Student: Which surface of the target does this binder cover? The target is a bacterial periplasmic or secreted lipoprotein: MNSREIIRRLEKCDFALLRVNGSHHVFGGPHGQRVVVPHHGKGRDIPTGTLRNIFRQAGWAWPPETEEPR

The starting binder is an antibody Fv, numbered sequentially along each chain: VH: EVQLVQSGAEVKKPGSSVKVSCKASGGSISDDPISWVRQAPGQGLEWMGGIFLLYDLINYAQKFQGRVTITADESTSTAYMELSSLRSEDTAVYYCARNEITEDTERVSWGQGTLVTVSS VL: NFMLTQPHSVSESPGKTVTISCTRSSGSISGYFVYWYQQRPGSAPTTVIYRGDERPSGVPDRFSGSIDSSSNSASLTISGLKTEDEADYYCQSPASPFKNAVFGGGTKLTVL

Structure prediction before any mutation:
């Protein structure tokens, strides 16, 4: 998964961009969640360790399903 | 400081469409969110929708879903808002606003506003 | 889907302090940042507070913002009121286009 796919899912889950810290975008959720998403280049997959942290911060089940129909 | 310059005032008939432009000087429109906000005479600010090209995201307020279209042209650094099926209650000043977000500060730059008058 | 409720008007004398509230109807006010805008007649809004309590360059330090989770509200406080502070003030949350942004109804500040 790349950063664009993660951010689209965050938006569907009512997250909003709160701030930018260098190359990292911080999103806030409706229950006070904070998700840090790296944004370095278009189309690059996020490393598995970072992706796992993003899923934990967002409250999503790990591992991801192969395709999100939403 | 980034400046947003909007197109001029328009007078429109009910049932027609209007397309307002918002040109950003001193930067790309793709790296920061652009919102469209309107204000009817004597009324408060009302968010219509926005675009964030960096993430291919476009959102519309539920009230305007189906009547508003927001687009952007990166080559000219210009965002557009088109409102169709105009009614007299669409008479308002239309603003574009740009969220320039940095680590140390944030600035919301506002365009000068575009008056759209809908009358027969 | 939620509302941000502001008082319709507030007034106070020059040199005094005024506080304008912005109460969120559902969901936590702390979930997203709150922005405050000043609008003078005939002018576009300008930002006086971003991210709940931060001031843009050029905004006097007599403008301050705060969040009160217990009342689920944000506040704009203006101390040392000047006649130039007479304007309409709006809160907004969130300011990002990722979610439907909601504006408060606006507060007319009169400096008597």
């Amino acid at each position: 998964m790349n950063s664009r796919e993660i951010i689209r899912r965050l938006e569907k889950c009512d997250f909003a961009l709160l701030r930018v810290n260098g190359s990292h975008h911080v999103f806030g959720g409706p229950h006070g969640q904070r998700v840090v998403v790296p944004h370095h280049g278009k189309g690059r997959d996020i490393p598995t360790g970072t992706l796992r942290n993003i899923f934990r911060q967002a409250g999503w089940a790990w591992p991801p399903e192969t395709e999100e129909p939403r | 400081e980034v400046q947003l310059v909007q197109s001029g005032a328009e007078v429109k008939k009910p049932g027609s469409s209007v397309k307002v432009s918002c040109k950003a000087s001193g930067g790309s429109i793709s790296d920061d969110p652009i919102s469209w906000v309107r204000q009817a005479p004597g009324q408060g600010l009302e968010w219509m929708g926005g675009i964030f090209l960096l993430y291919d995201l476009i959102n519309y307020a539920q009230k305007f879903q189906g009547r508003v279209t927001i687009t952007a042209d990166e080559s000219t650094s210009t965002a557009y808002m088109e409102l169709s099926s105009l009614r007299s209650e669409d008479t308002a000043v239309y603003y574009c606003a740009r969220n320039e977000i940095t680590e140390d500060t944030e600035r919301v730059s506002w365009g000068q506003g575009t008056l759209v008058t809908v009358s027969s | 889907n939620f509302m941000l409720t502001q008082p319709h008007s507030v007034s106070e004398s020059p040199g005094k302090t005024v506080t304008i509230s912005c109460t969120r109807s559902s969901g936590s006010i702390s979930g997203y940042f709150v922005y405050w805008y000043q609008q003078r007649p005939g002018s576009a809004p300008t930002t006086v507070i971003y991210r709940g309590d931060e001031r843009p360059s050029g905004v006097p330090d007599r403008f301050s913002g705060s969040i009160d989770s217990s009342s689920n509200s944000a506040s704009l406080t203006i101390s040392g009121l000047k006649t130039e502070d007479e304007a309409d003030y709006y809160c907004q949350s969130p300011a990002s286009p990722f979610k439907n942004a909601v504006f408060g109804g606006g507060t007319k500040l009169t400096v008597l």

Tutor: It covers a helix bearing R4, I7, R8 and E11, neighbouring strands bearing A16 to N21, H25 and F27, and nearby loops. Every structure and every change in binding here is computed, with no measurement to confirm it.

Student: Take light G31D with light S96Y. G31's backbone hydrogen-bonds to target R34, while S96 grazes target A16 and L17. How would this candidate fare against the start?

Tutor: Likely worse, so the start remains the working design. No reliable pose emerges to show which edit is responsible.

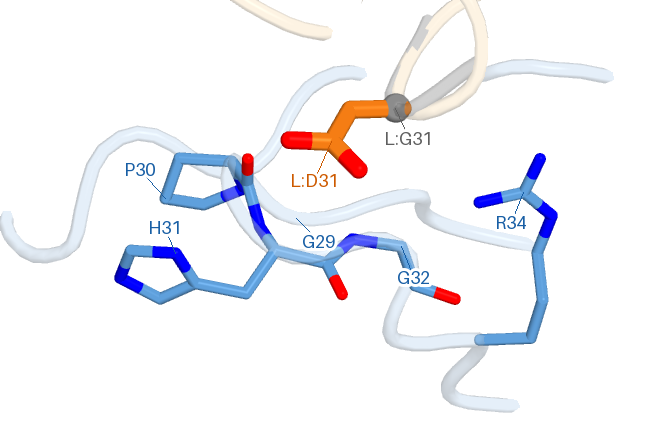
Light G31D overlaid near target P30, H31 and R34, with the old side chain gray, the new one orange and target residues blue. Only one of the repeated predictions is pictured each time, with dashes for its possible hydrogen bonds; the text follows the consensus of the predictions, so the two can differ.

Student: Heavy I34 has no stable contact, heavy F52 rests on target L17, and light F98 nestles among target I7, E11, A16, L17 and F27. Would heavy I34V, heavy F52L and light F98L make binding worse or better?

Tutor: Worse, by prediction, and the binder's placement is uncertain. Two leucines may fill the hydrophobic surface less well than two rings, but the edits cannot be separated.

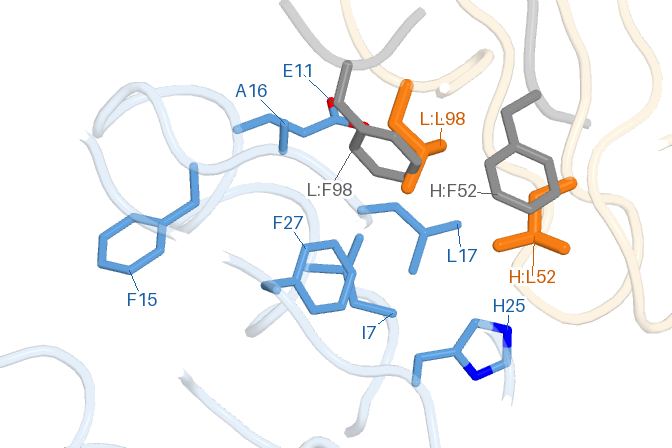
Light F98L and heavy F52L, with target I7, A16, L17 and F27.

Student: Gain, loss or no change from light G31Y, P97I and K99S? G31 has its backbone bond to target R34, P97 has no lasting contact, and K99 forms a salt bridge with target D14.

Tutor: A predicted gain, and all three enter the working design. Light Y31 keeps the backbone bond and lies against target P30, H31 and G32. Light S99 meets target A16 and bonds to the L17 backbone, while light I97 stays uninvolved. Covering the loop with a ring plausibly helps, though the pose also shifts and the credit is shared.

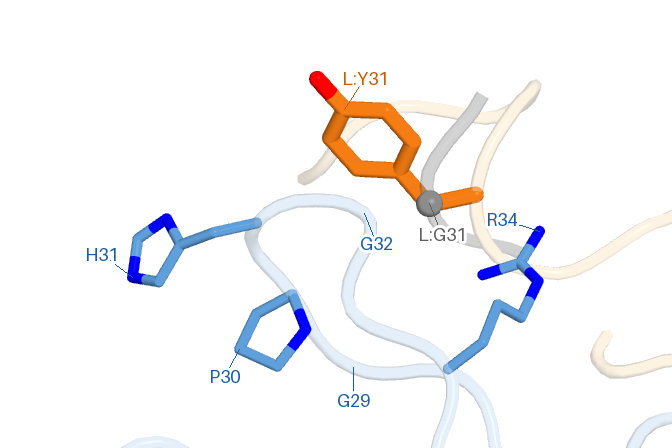
Light G31Y, with target P30, H31, G32 and R34.

Student: Heavy F52 now touches target L17 and H25, heavy E106 skims target L18 to V20, and light F98 only brushes target E11. Would a candidate with heavy F52V, heavy E106Q and light F98Y bind less well?

Tutor: Yes, it is expected to. Light Y98 reaches target L17 and F27, heavy V52 loses contact, and heavy Q106 just grazes target L18. The binder shifts and trades other contacts, leaving no clear cause.

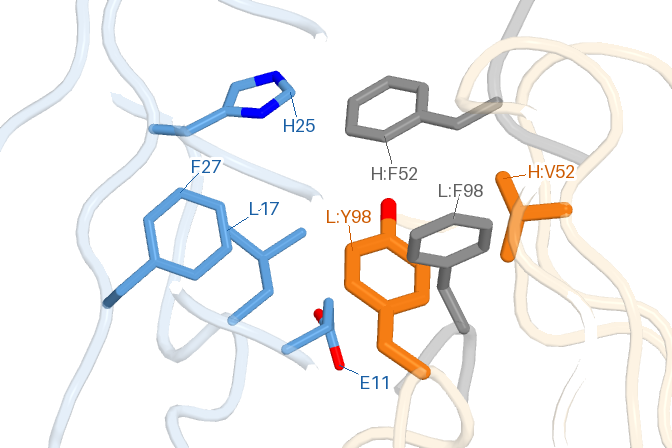
Light F98Y and heavy F52V, with target E11, L17, H25 and F27.

Student: Heavy Y55 sits against target S3, I7, H25 and H39, hydrogen-bonding to H25. How would heavy Y55S change engagement?

Tutor: It weakens the modelled engagement. Serine keeps the hydrogen bond, but the ring's packing is gone and the pose moves. That suggests the bond alone cannot do tyrosine's job.

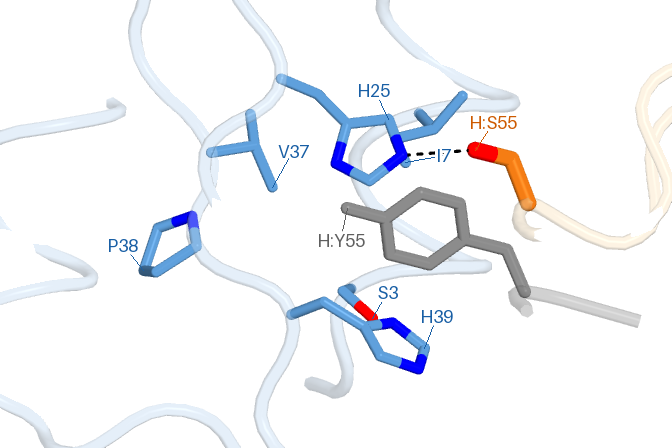
Heavy Y55S, with target S3, I7, H25 and H39.

Student: Heavy L57 lies along target R4, I7 and R8, and light S99 touches target A16 and L17. Were the binder to carry heavy L57E and light S99Y, how would it fare?

Tutor: Likely worse than the working design. Light Y99 contacts target L17 and L18, but light S96 loses a backbone bond to L17. Heavy E57 lands near target E11, so repulsion between acids may contribute.

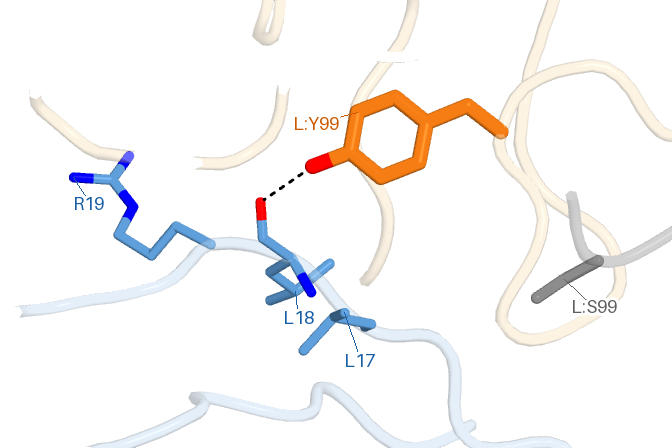
Light S99Y, with target L17, L18 and R19.

Student: Light F33 leans on target L18, and heavy I34 still has no target partner. Would heavy I34V with light F33Y make things worse or better?

Tutor: Worse, as computed. Light Y33 keeps target L18 and adds a hydrogen bond to R19. Heavy V34 makes no contact, and heavy L53 loses its backbone bond to target K42. The cause is unclear, though an added hydrogen bond need not pay when its partners must give up water.

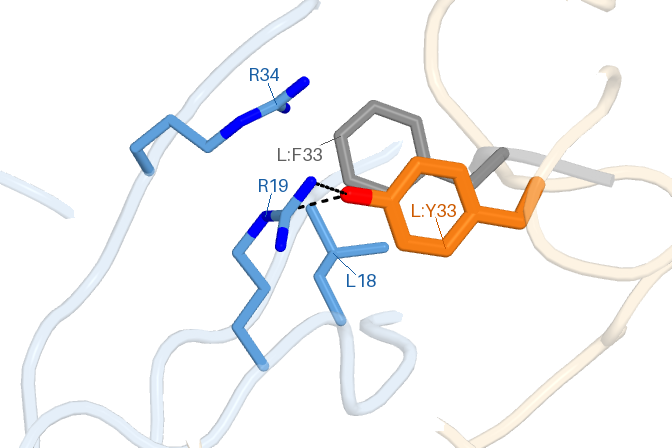
Light F33Y, with target L18, R19 and R34.

Student: Gain, loss or no change from heavy L53G, D56S and E106L? L53 has that bond to target K42, D56 touches K42 and makes a backbone bond with target R4, and E106 skims target L18 to V20.

Tutor: A predicted loss. In a shifted pose, heavy S56 contacts target R4 and R8, while heavy G53 and L106 hold nothing. Glycine may loosen CDR-H2, but its effect is not isolated.

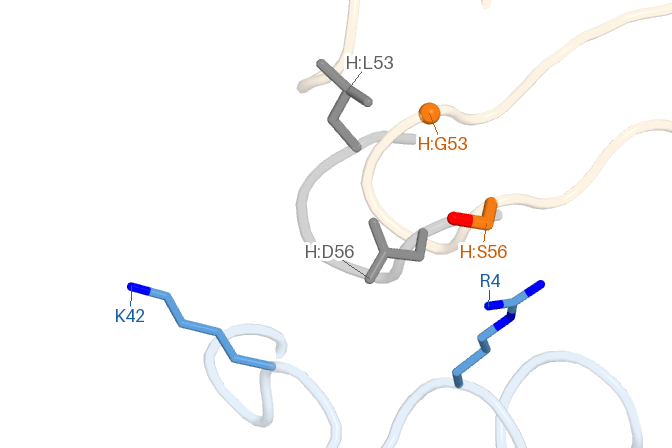
Heavy D56S and L53G, with target R4 and K42.

Student: Would heavy I34V with heavy F52S bind less well? I34 is out of contact, and F52 presses on target L17 and H25.

Tutor: No, it is predicted to bind better, and both edits join the working design. Neither new residue steadily touches the target. The pose shifts, however, so that heavy L53 and L54 make backbone bonds with target R4 and heavy Y55 reaches target L17. A small polar residue may let CDR-H2 settle differently. The losing leucine and valine candidates also changed light F98, so they are no clean comparison.

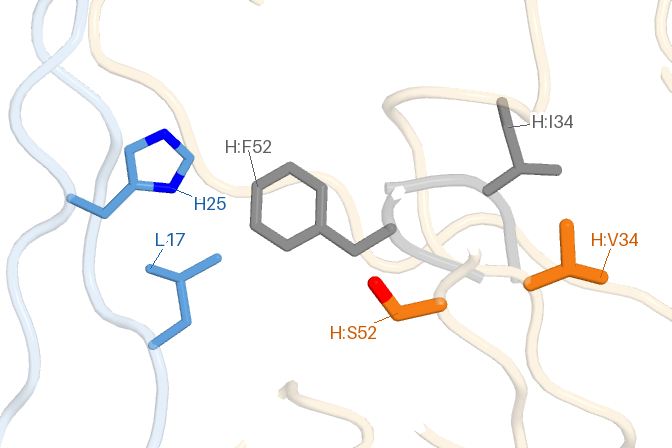
Heavy F52S and I34V, with target L17 and H25.

Student: Light Y31 covers target P30, H31 and G32. What would light Y31T do to engagement?

Tutor: It weakens it, by prediction. Threonine reaches only P30, and light Y32 slips off target G29. A broad side chain seems to span this loop better.

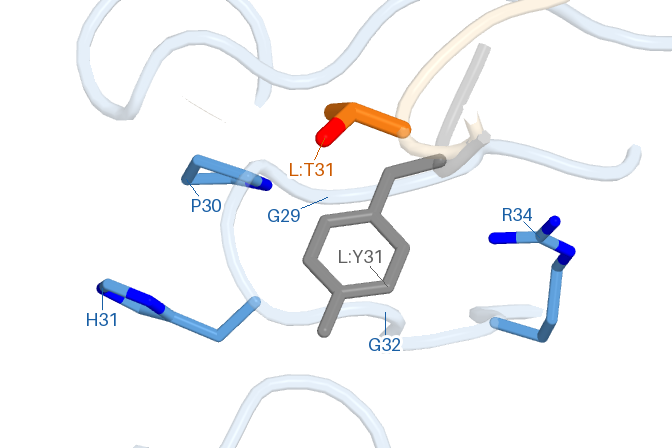
Light Y31T, with target G29, P30, H31 and G32.

Student: Light Y32 bonds to the backbone of target D14 and rests on target A16, G29 and P30. How would light Y32V fare?

Tutor: Likely worse than the working design. Valine merely brushes target A16, L18 and G28. It has no hydroxyl for hydrogen bonding and is probably too short to replace the ring.

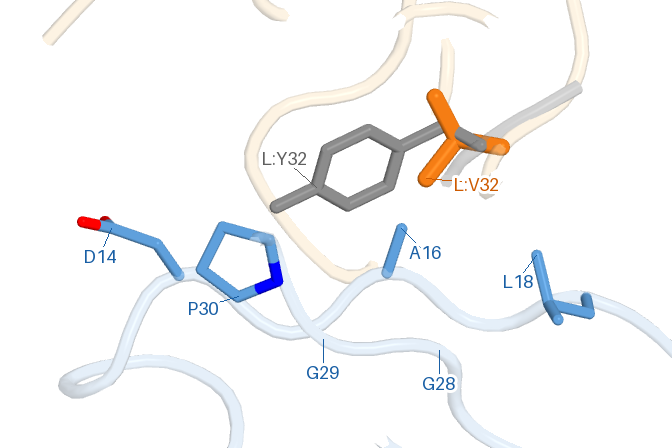
Light Y32V, with target D14, A16, G29 and P30.

Student: Heavy Y55 now sits among target I7, L17, H25, F27 and H39, still bonded to H25. Would heavy Y55R make binding worse or better?

Tutor: Far worse, in the prediction. There is no dependable pose to inspect, but a flexible, charged side chain presumably suits this largely hydrophobic and aromatic pocket poorly.

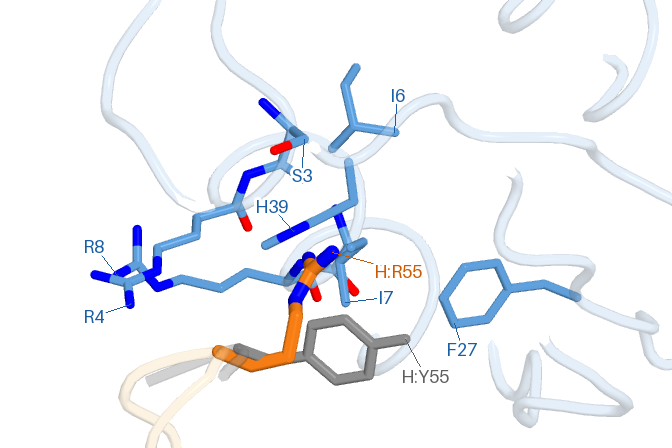
Heavy Y55R overlaid near target R4, I7, F27 and H39.

Student: Gain, loss or no change from heavy Y55D, light Y31F and light S99R? Y55 fills that pocket, Y31 covers target P30 to G32, and S99 now only grazes target E11.

Tutor: A large predicted loss, with no trustworthy placement. Aspartate in the pocket is the natural suspect, given the other heavy Y55 edits, but the light edits may contribute.

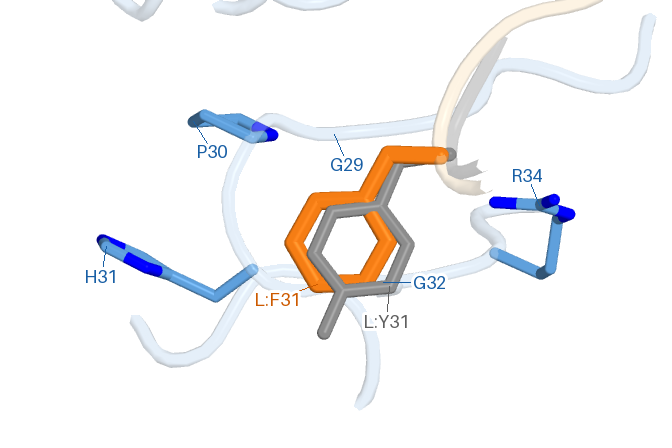
Light Y31F overlaid near target P30, H31 and G32.

Student: Light S96 has no lasting contact now, and light S99 just reaches target E11. Would light S96R with S99M bind less well?

Tutor: Yes, less well as modelled. Light R96 skims target A16, and light M99 finds no partner. Light F98 leaves A16, and heavy L53 and L54 lose their bonds to target R4. Extra bulk in CDR-L3 may disturb the fit while adding little.

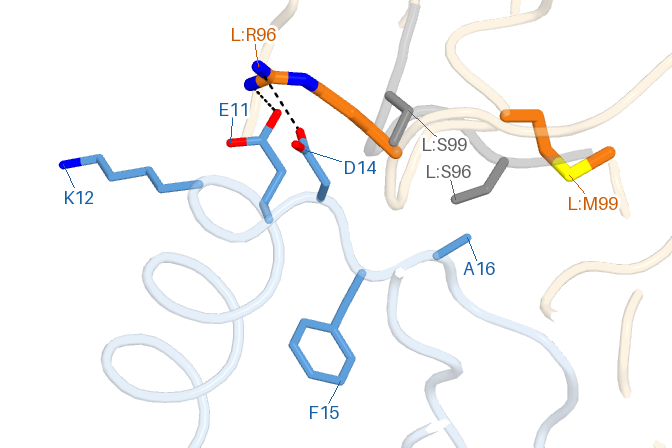
Light S99M and S96R, with target E11, D14 and A16.

Student: Heavy T105, in CDR-H3, makes no stable target contact. How would heavy T105Y change engagement?

Tutor: It strengthens predicted engagement and joins the working design. The tyrosine has no stable contact either, so the contacts do not explain the gain.

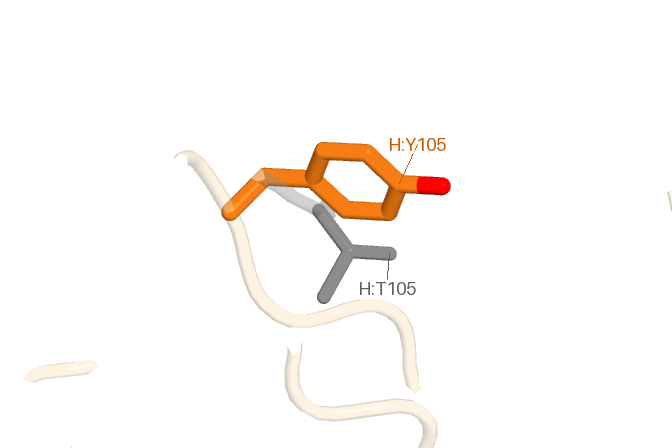
Heavy T105Y, with no target residue close enough to draw.

Student: Light F33 rests on target L18 and R19, and light F98 on target E11, A16, L17 and F27. How would light F33Y with F98N fare?

Tutor: Likely far worse. Light Y33 keeps target L18 and bonds to R19, light N98 bonds to the target F15 backbone, and light N100 to target D14. These polar links apparently cannot replace the ring's packing. F33Y earlier accompanied a smaller loss, which points toward F98N without isolating it.

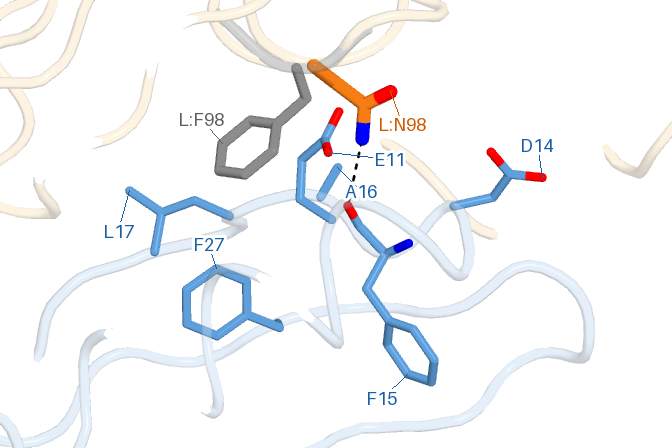
Light F98N, with target F15, A16, L17 and F27.

Student: Light S99 now hydrogen-bonds to target E11 through both backbone and side chain. Would light S99P make binding worse or better?

Tutor: Far worse, as computed. Proline holds no contact, and the binder adopts a different pose. It lacks both a hydroxyl and a backbone NH, and its rigidity may reshape the loop.

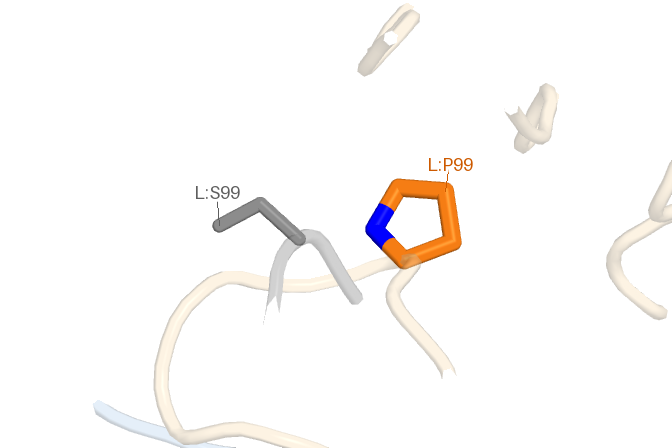
Light S99P, with no target residue close enough to draw.

Student: Which design comes out best overall?

Tutor: The one carrying heavy I34V, F52S and T105Y with light G31Y, P97I and K99S: VH: EVQLVQSGAEVKKPGSSVKVSCKASGGSISDDPVSWVRQAPGQGLEWMGGISLLYDLINYAQKFQGRVTITADESTSTAYMELSSLRSEDTAVYYCARNEITEDYERVSWGQGTLVTVSS VL: NFMLTQPHSVSESPGKTVTISCTRSSGSISYYFVYWYQQRPGSAPTTVIYRGDERPSGVPDRFSGSIDSSSNSASLTISGLKTEDEADYYCQSPASIFSNAVFGGGTKLTVL

It is predicted to bind far better than the start, with moderate confidence in the modelled interface.

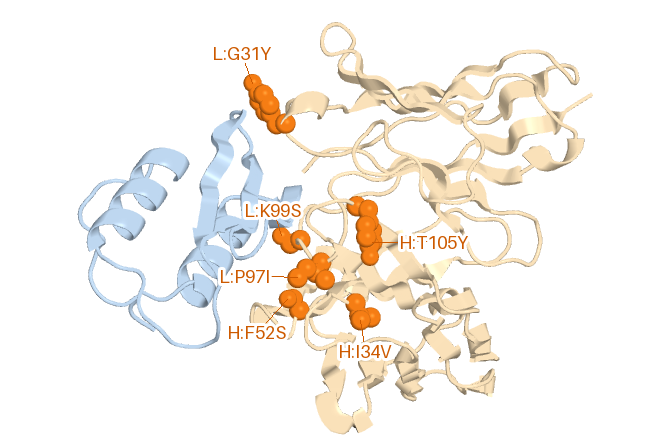
The whole final complex, with the target pale blue, the binder pale orange and side chains that differ from the start as orange spheres.

Student: So what does this target want from a binder?

Tutor: The predictions favor aromatic rings on the patch around target I7, L17 and F27, supplied by heavy Y55 and light F98. They also favor tyrosines at light 31 and 32 over the target's P30 loop. Small serines suit light 99, beside target E11, and heavy 52, although both arrive with other edits. Tyrosine at heavy 105 helps for no visible reason.

Around that core, the favored design keeps CDR-H2 backbone bonds to target R4, a salt bridge from heavy D56 to target R8, and heavy I101 and E103 against target V20. The predictions argue against shrinking or charging heavy 55, shrinking light 31 or 32, and placing proline at light 99. Less directly, they discourage replacing light F98, adding bulk at light 99, and putting an acid beside target E11.